# Mutating a nanobody against a DUF1857 protein

The target was a DUF1857-domain-containing protein from Lecanoromycetidae, possibly a single domain of it. Its binding site combined helices, loops and a little strand, with charged side chains around a partly hydrophobic patch. Every structure and binding effect described here was predicted by computation, not measured.

Target sequence: MVVLYQSQTYPINPPNASPVLTLAEFWEVMQVKCRKPELFVAPISACEVLEETDKFMKRTVTFREGMGPPGGKVVEDMDIRAPWKVDFRNLDTGAFINNTISQGKDETDLYLTFYFEWPYPKIEEGSEEAKKTSDQLWEQARKTVQHTIDVAREMKGKGELKH

Starting nanobody: QVQLVESGGGLVQVGGSLRLSCVVSGSTFSLKLIGWYRQAPGKRREMVADIYGKDELFYAGSVKGRFTISRDNAKKTSYLQMNNVKPEDTGVYYCRLLKLTEYWGQGTQVTVSS

In silico complex, binder last:
Amino acid sequence: MVVLYQSQTYPINPPNASPVLTLAEFWEVMQVKCRKPELFVAPISACEVLEETDKFMKRTVTFREGMGPPGGKVVEDMDIRAPWKVDFRNLDTGAFINNTISQGKDETDLYLTFYFEWPYPKIEEGSEEAKKTSDQLWEQARKTVQHTIDVAREMKGKGELKH
Amino acid sequence: QVQLVESGGGLVQVGGSLRLSCVVSGSTFSLKLIGWYRQAPGKRREMVADIYGKDELFYAGSVKGRFTISRDNAKKTSYLQMNNVKPEDTGVYYCRLLKLTEYWGQGTQVTVSS
């Protein structure tokens, strides 16, 4: 049994970013990601929102064939703290994910962090399988953070944001 | 305003080949999440092939190795190359573009005959 952790950060507005994303604009994109994660996360094929308030969402996420847990679906409880973070909890597996926006020196010096806790009851701590799985999860974390930012910049550039 | 138009369907013999095309038009446009779905009579619509992001490709297990999805961004067109077709490939093939709103084409019929 092992719990595998990743925490990956990228700048939302790296040097030469065009267009520049504001906090409000990027948070709008994160709200879209909550409802339509298939636009942001390659293994995900569909999403259905089951319950929603301004601070909470429960959703069902469907994975592409061969990519998710057995059965291809997960249910997540989400805590939403606008405009800064969303927490995702799978109560069946104990998986935990956090997406956090942070601010550096000024209003557009923004960063996106995804933090993950993945329980693997059938993987032995220190095993070669644990190391291989961890390497794959780090690669996916890096891609997902960067893809989220890329999608957001594309949406702004194409006039798809309200702000 | 976004419209998807499939073409290239028709009758094809078992073991044969067919190429489907989907032309996308509209005032806002992206091919980053475009794919092909099919629906056989009495069955649910199912994913056949998808392109996600720059070049991540996904295929249903039943078509892997036989079908190839591609796109030409300049022509705003996605292609589905169907090789070594089987009777179970018969159905209506739909092009799908996923953005904030899900867009579907009208479908093109593929019929595989022995």

Residues were numbered sequentially along each chain, not by an antibody scheme. The starting nanobody served as the first baseline, and each mutant was built on and compared with the best design so far.

## Lys32Arg and Phe58Tyr

This pair was expected to hurt binding. In CDR1, Lys32 had formed a salt bridge with target Glu154; in CDR2, Phe58 had rested against target Ala42, Arg64 and Met67. The mutant could not be placed reliably, so its contacts were unknown. The added hydroxyl may have suited that pocket poorly, but neither mutation was tested alone.

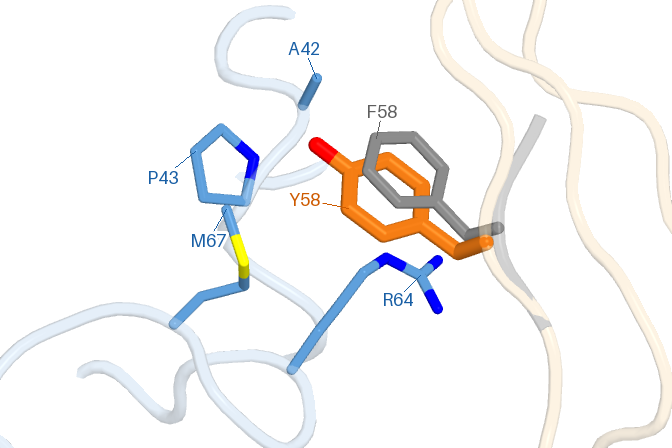
Phe58Tyr near target Ala42, Arg64 and Met67, with the old side chain gray, the new one orange and target residues blue. Each close-up shows one of several predicted models, with close polar atoms joined by dashes; only those that persist from model to model count as bonds in the text.

## Phe29Ser, Lys32Ser and Tyr52Leu

These three mutations were also expected to hurt. Phe29 had only grazed target Lys158, but Tyr52 in CDR2 had hydrogen-bonded to the backbone of target Leu39, Phe40 and Val41 while contacting Ala42 and His147. Leucine lacked its hydroxyl, and serine could not reproduce the Lys32 salt bridge. No dependable pose emerged.

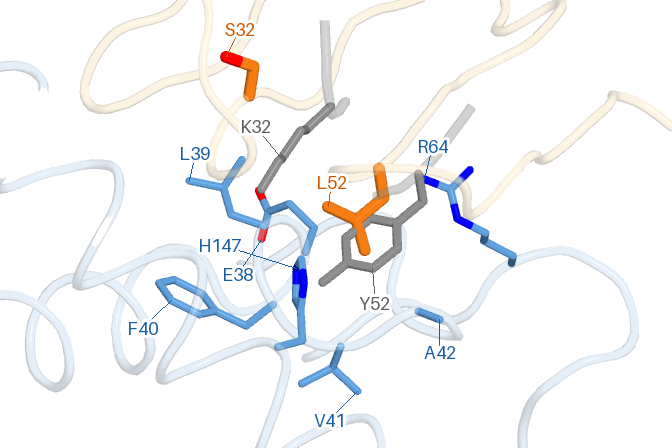
Tyr52Leu and Lys32Ser with target residues 38–42, Arg64 and His147.

## Leu33Arg and Tyr52His

The prediction was that this mutant would hurt binding. Its position on the target was uncertain. Arginine put a charge where CDR1's Leu33 had touched target Leu39, and histidine was probably too short to reach the backbone as tyrosine had.

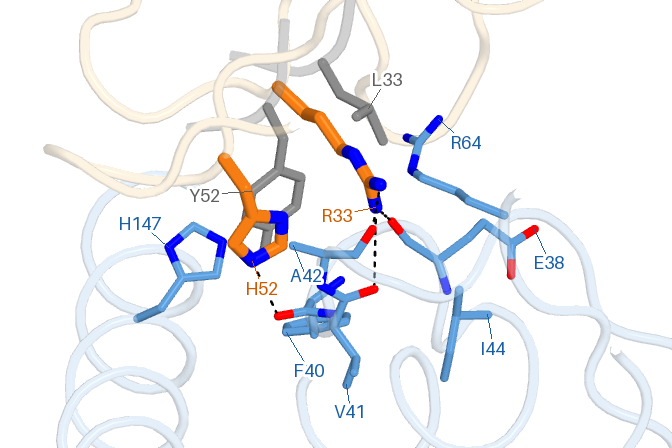
Tyr52His and Leu33Arg near target Glu38, Phe40, Val41 and His147.

## Tyr52Arg, Phe58Ser and Leu98Ile

This combination was expected to hurt severely. It removed both aromatic rings from the CDR2 contact surface and reshaped Leu98 in CDR3, which had lain against target Glu38 and Leu39. Lost packing was a plausible cause, though no reliable complex was obtained to confirm it.

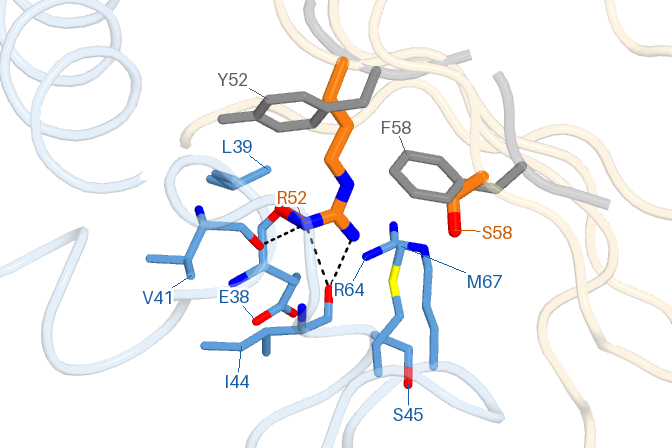
Tyr52Arg and Phe58Ser near target Leu39, Val41, Arg64 and Met67.

## Thr28Asp, Tyr52Val and Leu98Ile

Together these were expected to hurt, and the binding mode was again unresolved. Thr28 had merely brushed target Lys158, so the likelier losses lay elsewhere: valine offered neither the reach nor the hydroxyl of Tyr52, and isoleucine changed the shape facing target Leu39.

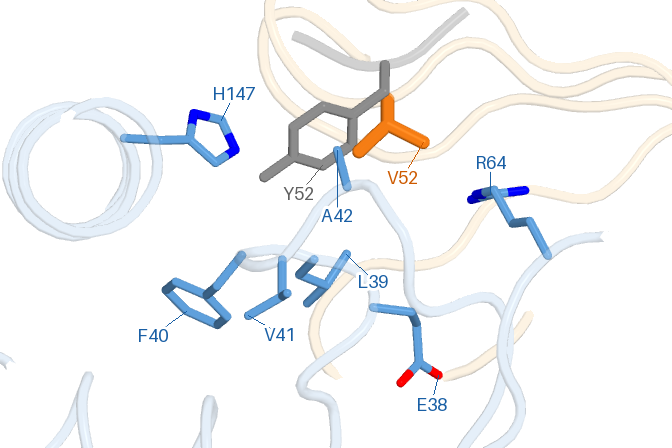
Tyr52Val with target residues 38–42, Arg64 and His147.

## Phe29Pro, Lys32Arg and Thr101Asn

This mutant was expected to help, and it became the baseline. Arg32 kept the salt bridge to target Glu154 and now lay along target His147, Asp150 and Val151, perhaps because its broad guanidinium group covered more of the helix. Pro29 remained marginal, while Asn101 lost threonine's faint contact with target Lys36. Tyr52 gained a hydrogen bond to the target Glu38 backbone. The credit could not be divided, but arginine's acceptance here cast suspicion on Phe58Tyr in the first mutant.

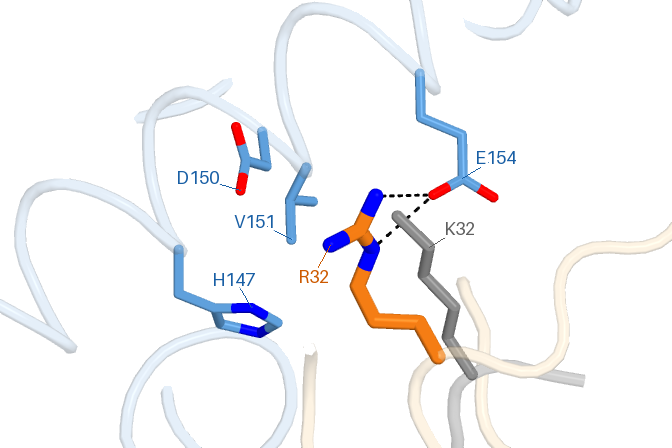
Lys32Arg beside target His147, Asp150, Val151 and Glu154.

## Leu33Gln and Tyr52Ile

Predicted binding was badly hurt by this pair. Glutamine made the contact with target Leu39 polar, and isoleucine could not supply Tyr52's hydrogen bonds to the target backbone. With no trustworthy pose, these explanations remained inferences.

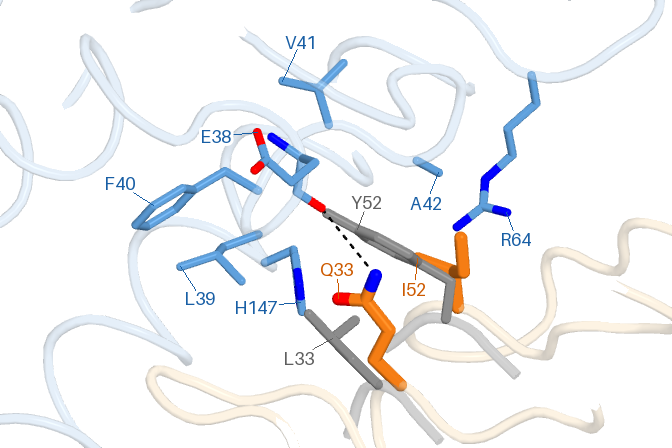
Tyr52Ile and Leu33Gln with target residues 38–42, Arg64 and His147.

## Leu98Arg and Lys99Asn

Both CDR3 mutations were carried forward, since together they were expected to help. Arg98 preserved leucine's contact with target Leu39 and added a salt bridge to target Glu38, although it approached the like-charged target Lys36. Asn99 gave up the salt bridge that Lys99 had made with target Glu154 in the baseline, and only skimmed Leu39. Tyr52 gained a hydrogen bond to target His147. The new interactions may have outweighed those lost.

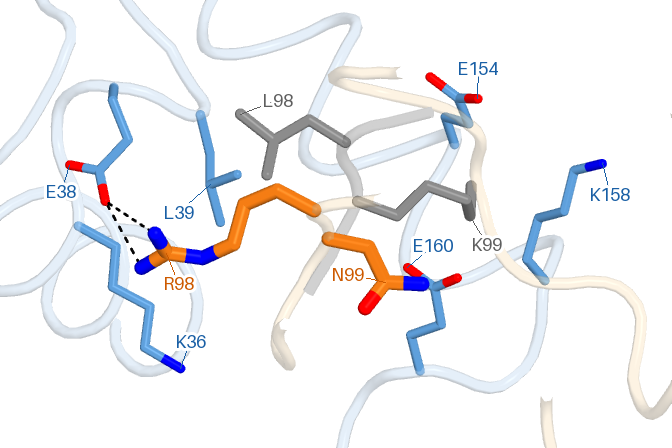
Leu98Arg and Lys99Asn near target Lys36, Glu38, Leu39 and Glu154.

## Gly53Glu and Leu100Val

This pair was expected to help as well, giving a new baseline. Glu53 in CDR2 reached target His147, where glycine had made no steady contact, but came near the like-charged target Glu154. Val100 in CDR3 lost leucine's contact with target Val32 while keeping those with Met155 and Glu160 and the backbone hydrogen bond to Lys36.

Meanwhile, Arg98 left target Glu38 and Lys36 to hydrogen-bond with the backbone of target Ser45, close to the positive Arg64. Its salt bridge was thus apparently dispensable, and these mixed changes did not clearly explain the gain.

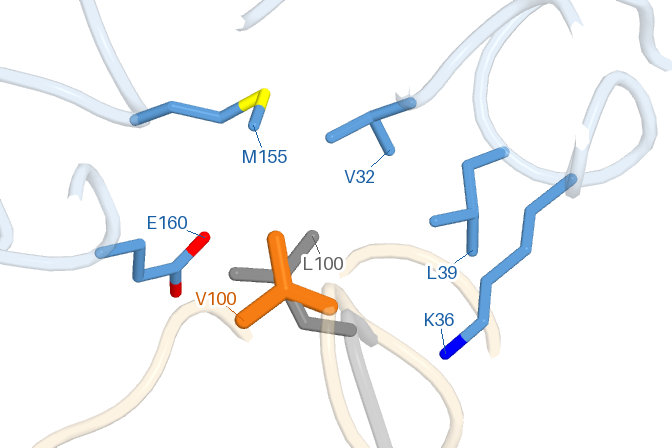
Leu100Val near target Val32, Lys36, Met155 and Glu160.

## Thr28Val, Leu57Thr and Arg98Leu

These mutations were expected to hurt. Val28 lost a faint contact with target Lys158, and position 57 stayed off the interface. Leu98 settled against target Lys36, Glu38 and Leu39 but could not make arginine's hydrogen bond to Ser45, a possible source of the decline.

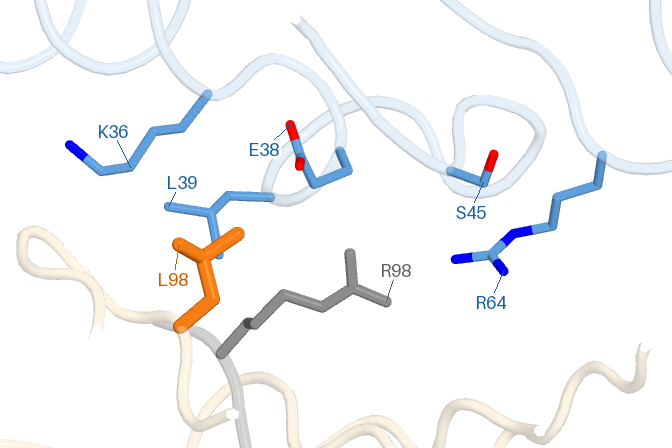
Arg98Leu among target Lys36, Glu38, Leu39, Ser45 and Arg64.

## Leu33Asn and Tyr52Arg

The expectation for this mutant was that it would hurt greatly. Leu33 had by then been touching target Glu38, and Tyr52 had hydrogen-bonded to target His147 and the Leu39 and Phe40 backbone. Flexible, charged arginine probably substituted poorly for the ring, though the new pose was too uncertain to interpret.

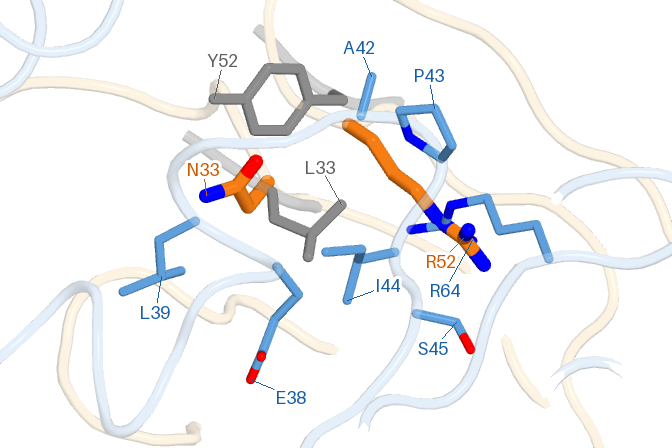
Tyr52Arg and Leu33Asn laid onto the earlier design's pose, near target Glu38, Leu39, Ala42 and Arg64.

## Leu33Tyr, Tyr52Phe and Tyr59Phe

This triple mutant was expected to hurt considerably. Phe52 kept the ring contacts but lost the hydroxyl's hydrogen bonds. Tyr33 moved from leucine's contact with target Glu38 to hydrogen-bond with target His147 and the Leu39 backbone, which apparently did not compensate. Position 59 made no steady contact either way, and binder Asp50 lost its packing against target Arg64.

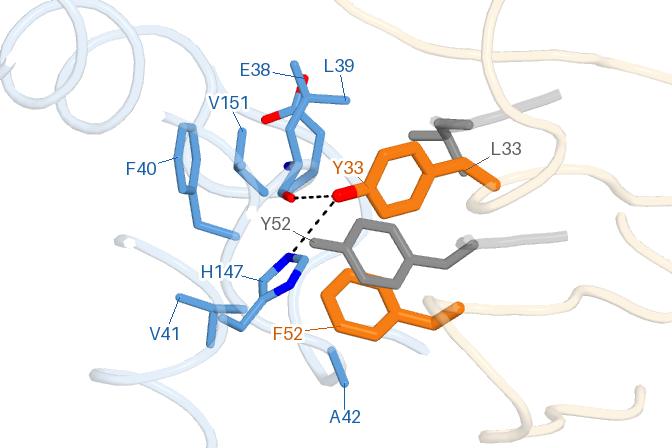
Tyr52Phe and Leu33Tyr with target residues 38–42, His147 and Val151.

## Asp55Gly and Leu57Thr

These CDR2 mutations were expected to make no real difference and were not kept. Neither position held a steady target contact before or after. Some contacts shifted elsewhere, including the loss of Tyr52's hydrogen bond to the target Leu39 backbone, so not every such shift mattered.

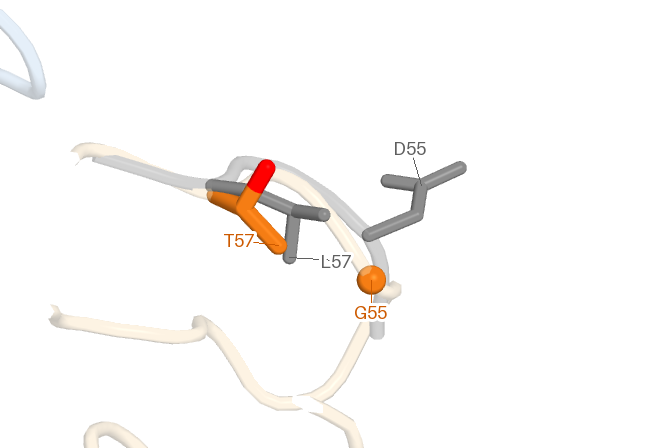
Asp55Gly and Leu57Thr, with the old binder laid onto the new pose and no target residue close enough to draw.

## Glu53Asp and Arg98Leu

The two together were expected to hurt sharply. The shorter Asp53 lost contact with target His147 yet remained near the negative Glu154. Leu98 again traded the hydrogen bond to target Ser45 for contacts with Glu38 and Leu39. The larger decline than in the earlier Arg98Leu mutant suggested that length mattered at position 53, although the accompanying mutations differed.

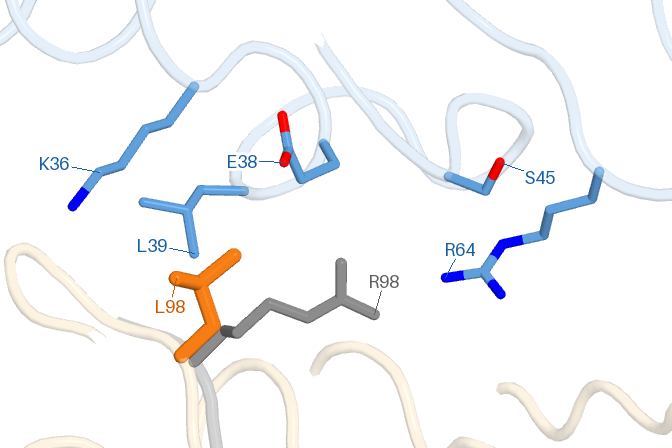
Arg98Leu among target Lys36, Glu38, Leu39, Ser45 and Arg64.

## Pro29Leu and Tyr52Phe

This mutant was expected to hurt. Leu29 made firmer contact with target Glu160 than proline had, while binder Val100 lost its own. Phe52 again filled tyrosine's place without hydrogen-bonding to target Leu39, Phe40 or His147, which pointed to a role for the hydroxyl.

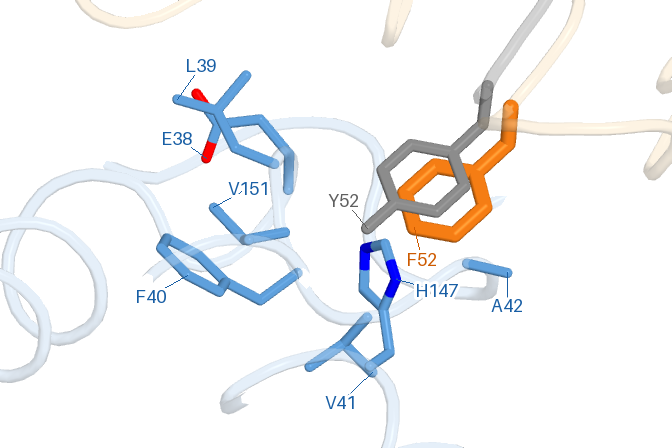
Tyr52Phe with target residues 38–42, His147 and Val151.

## The resulting design

The best design carried Phe29Pro, Lys32Arg, Gly53Glu, Leu98Arg, Lys99Asn, Leu100Val and Thr101Asn. Its interface was modelled with confidence, and it was predicted to bind far better than the starting nanobody.

Final sequence: QVQLVESGGGLVQVGGSLRLSCVVSGSTPSLRLIGWYRQAPGKRREMVADIYEKDELFYAGSVKGRFTISRDNAKKTSYLQMNNVKPEDTGVYYCRLRNVNEYWGQGTQVTVSS

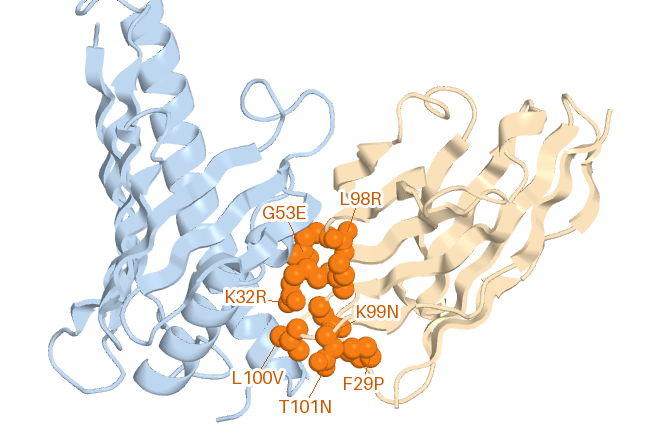
The final complex, with the target pale blue, the binder pale orange and side chains that differ from the start as orange spheres.

## What the target asked of a binder

The predictions favored tyrosine at binder position 52, with its ring against target Leu39, Phe40, Ala42 and His147 and its hydroxyl available for hydrogen bonds. Every mutant replacing it fared worse, although each carried other mutations. Nearby, Phe58 covered target Ala42, Arg64 and Met67, and Asp50 paired with Arg64.

They also favored Arg32 facing target Glu154 and Glu160, an acid long enough at 53 to reach target His147, Arg98 reaching the target Ser45 backbone, and a compact hydrophobic residue at 100 against target Met155. Hydrogen bonds from Ser30 to target Glu160 and from framework Gly61 to target Glu65 completed the interface.

The changes to avoid were replacing Tyr52 and, less certainly, altering Leu33 or Phe58, shortening Glu53 or restoring Leu98. Changes at 55 and 57, away from the target, offered no predicted benefit.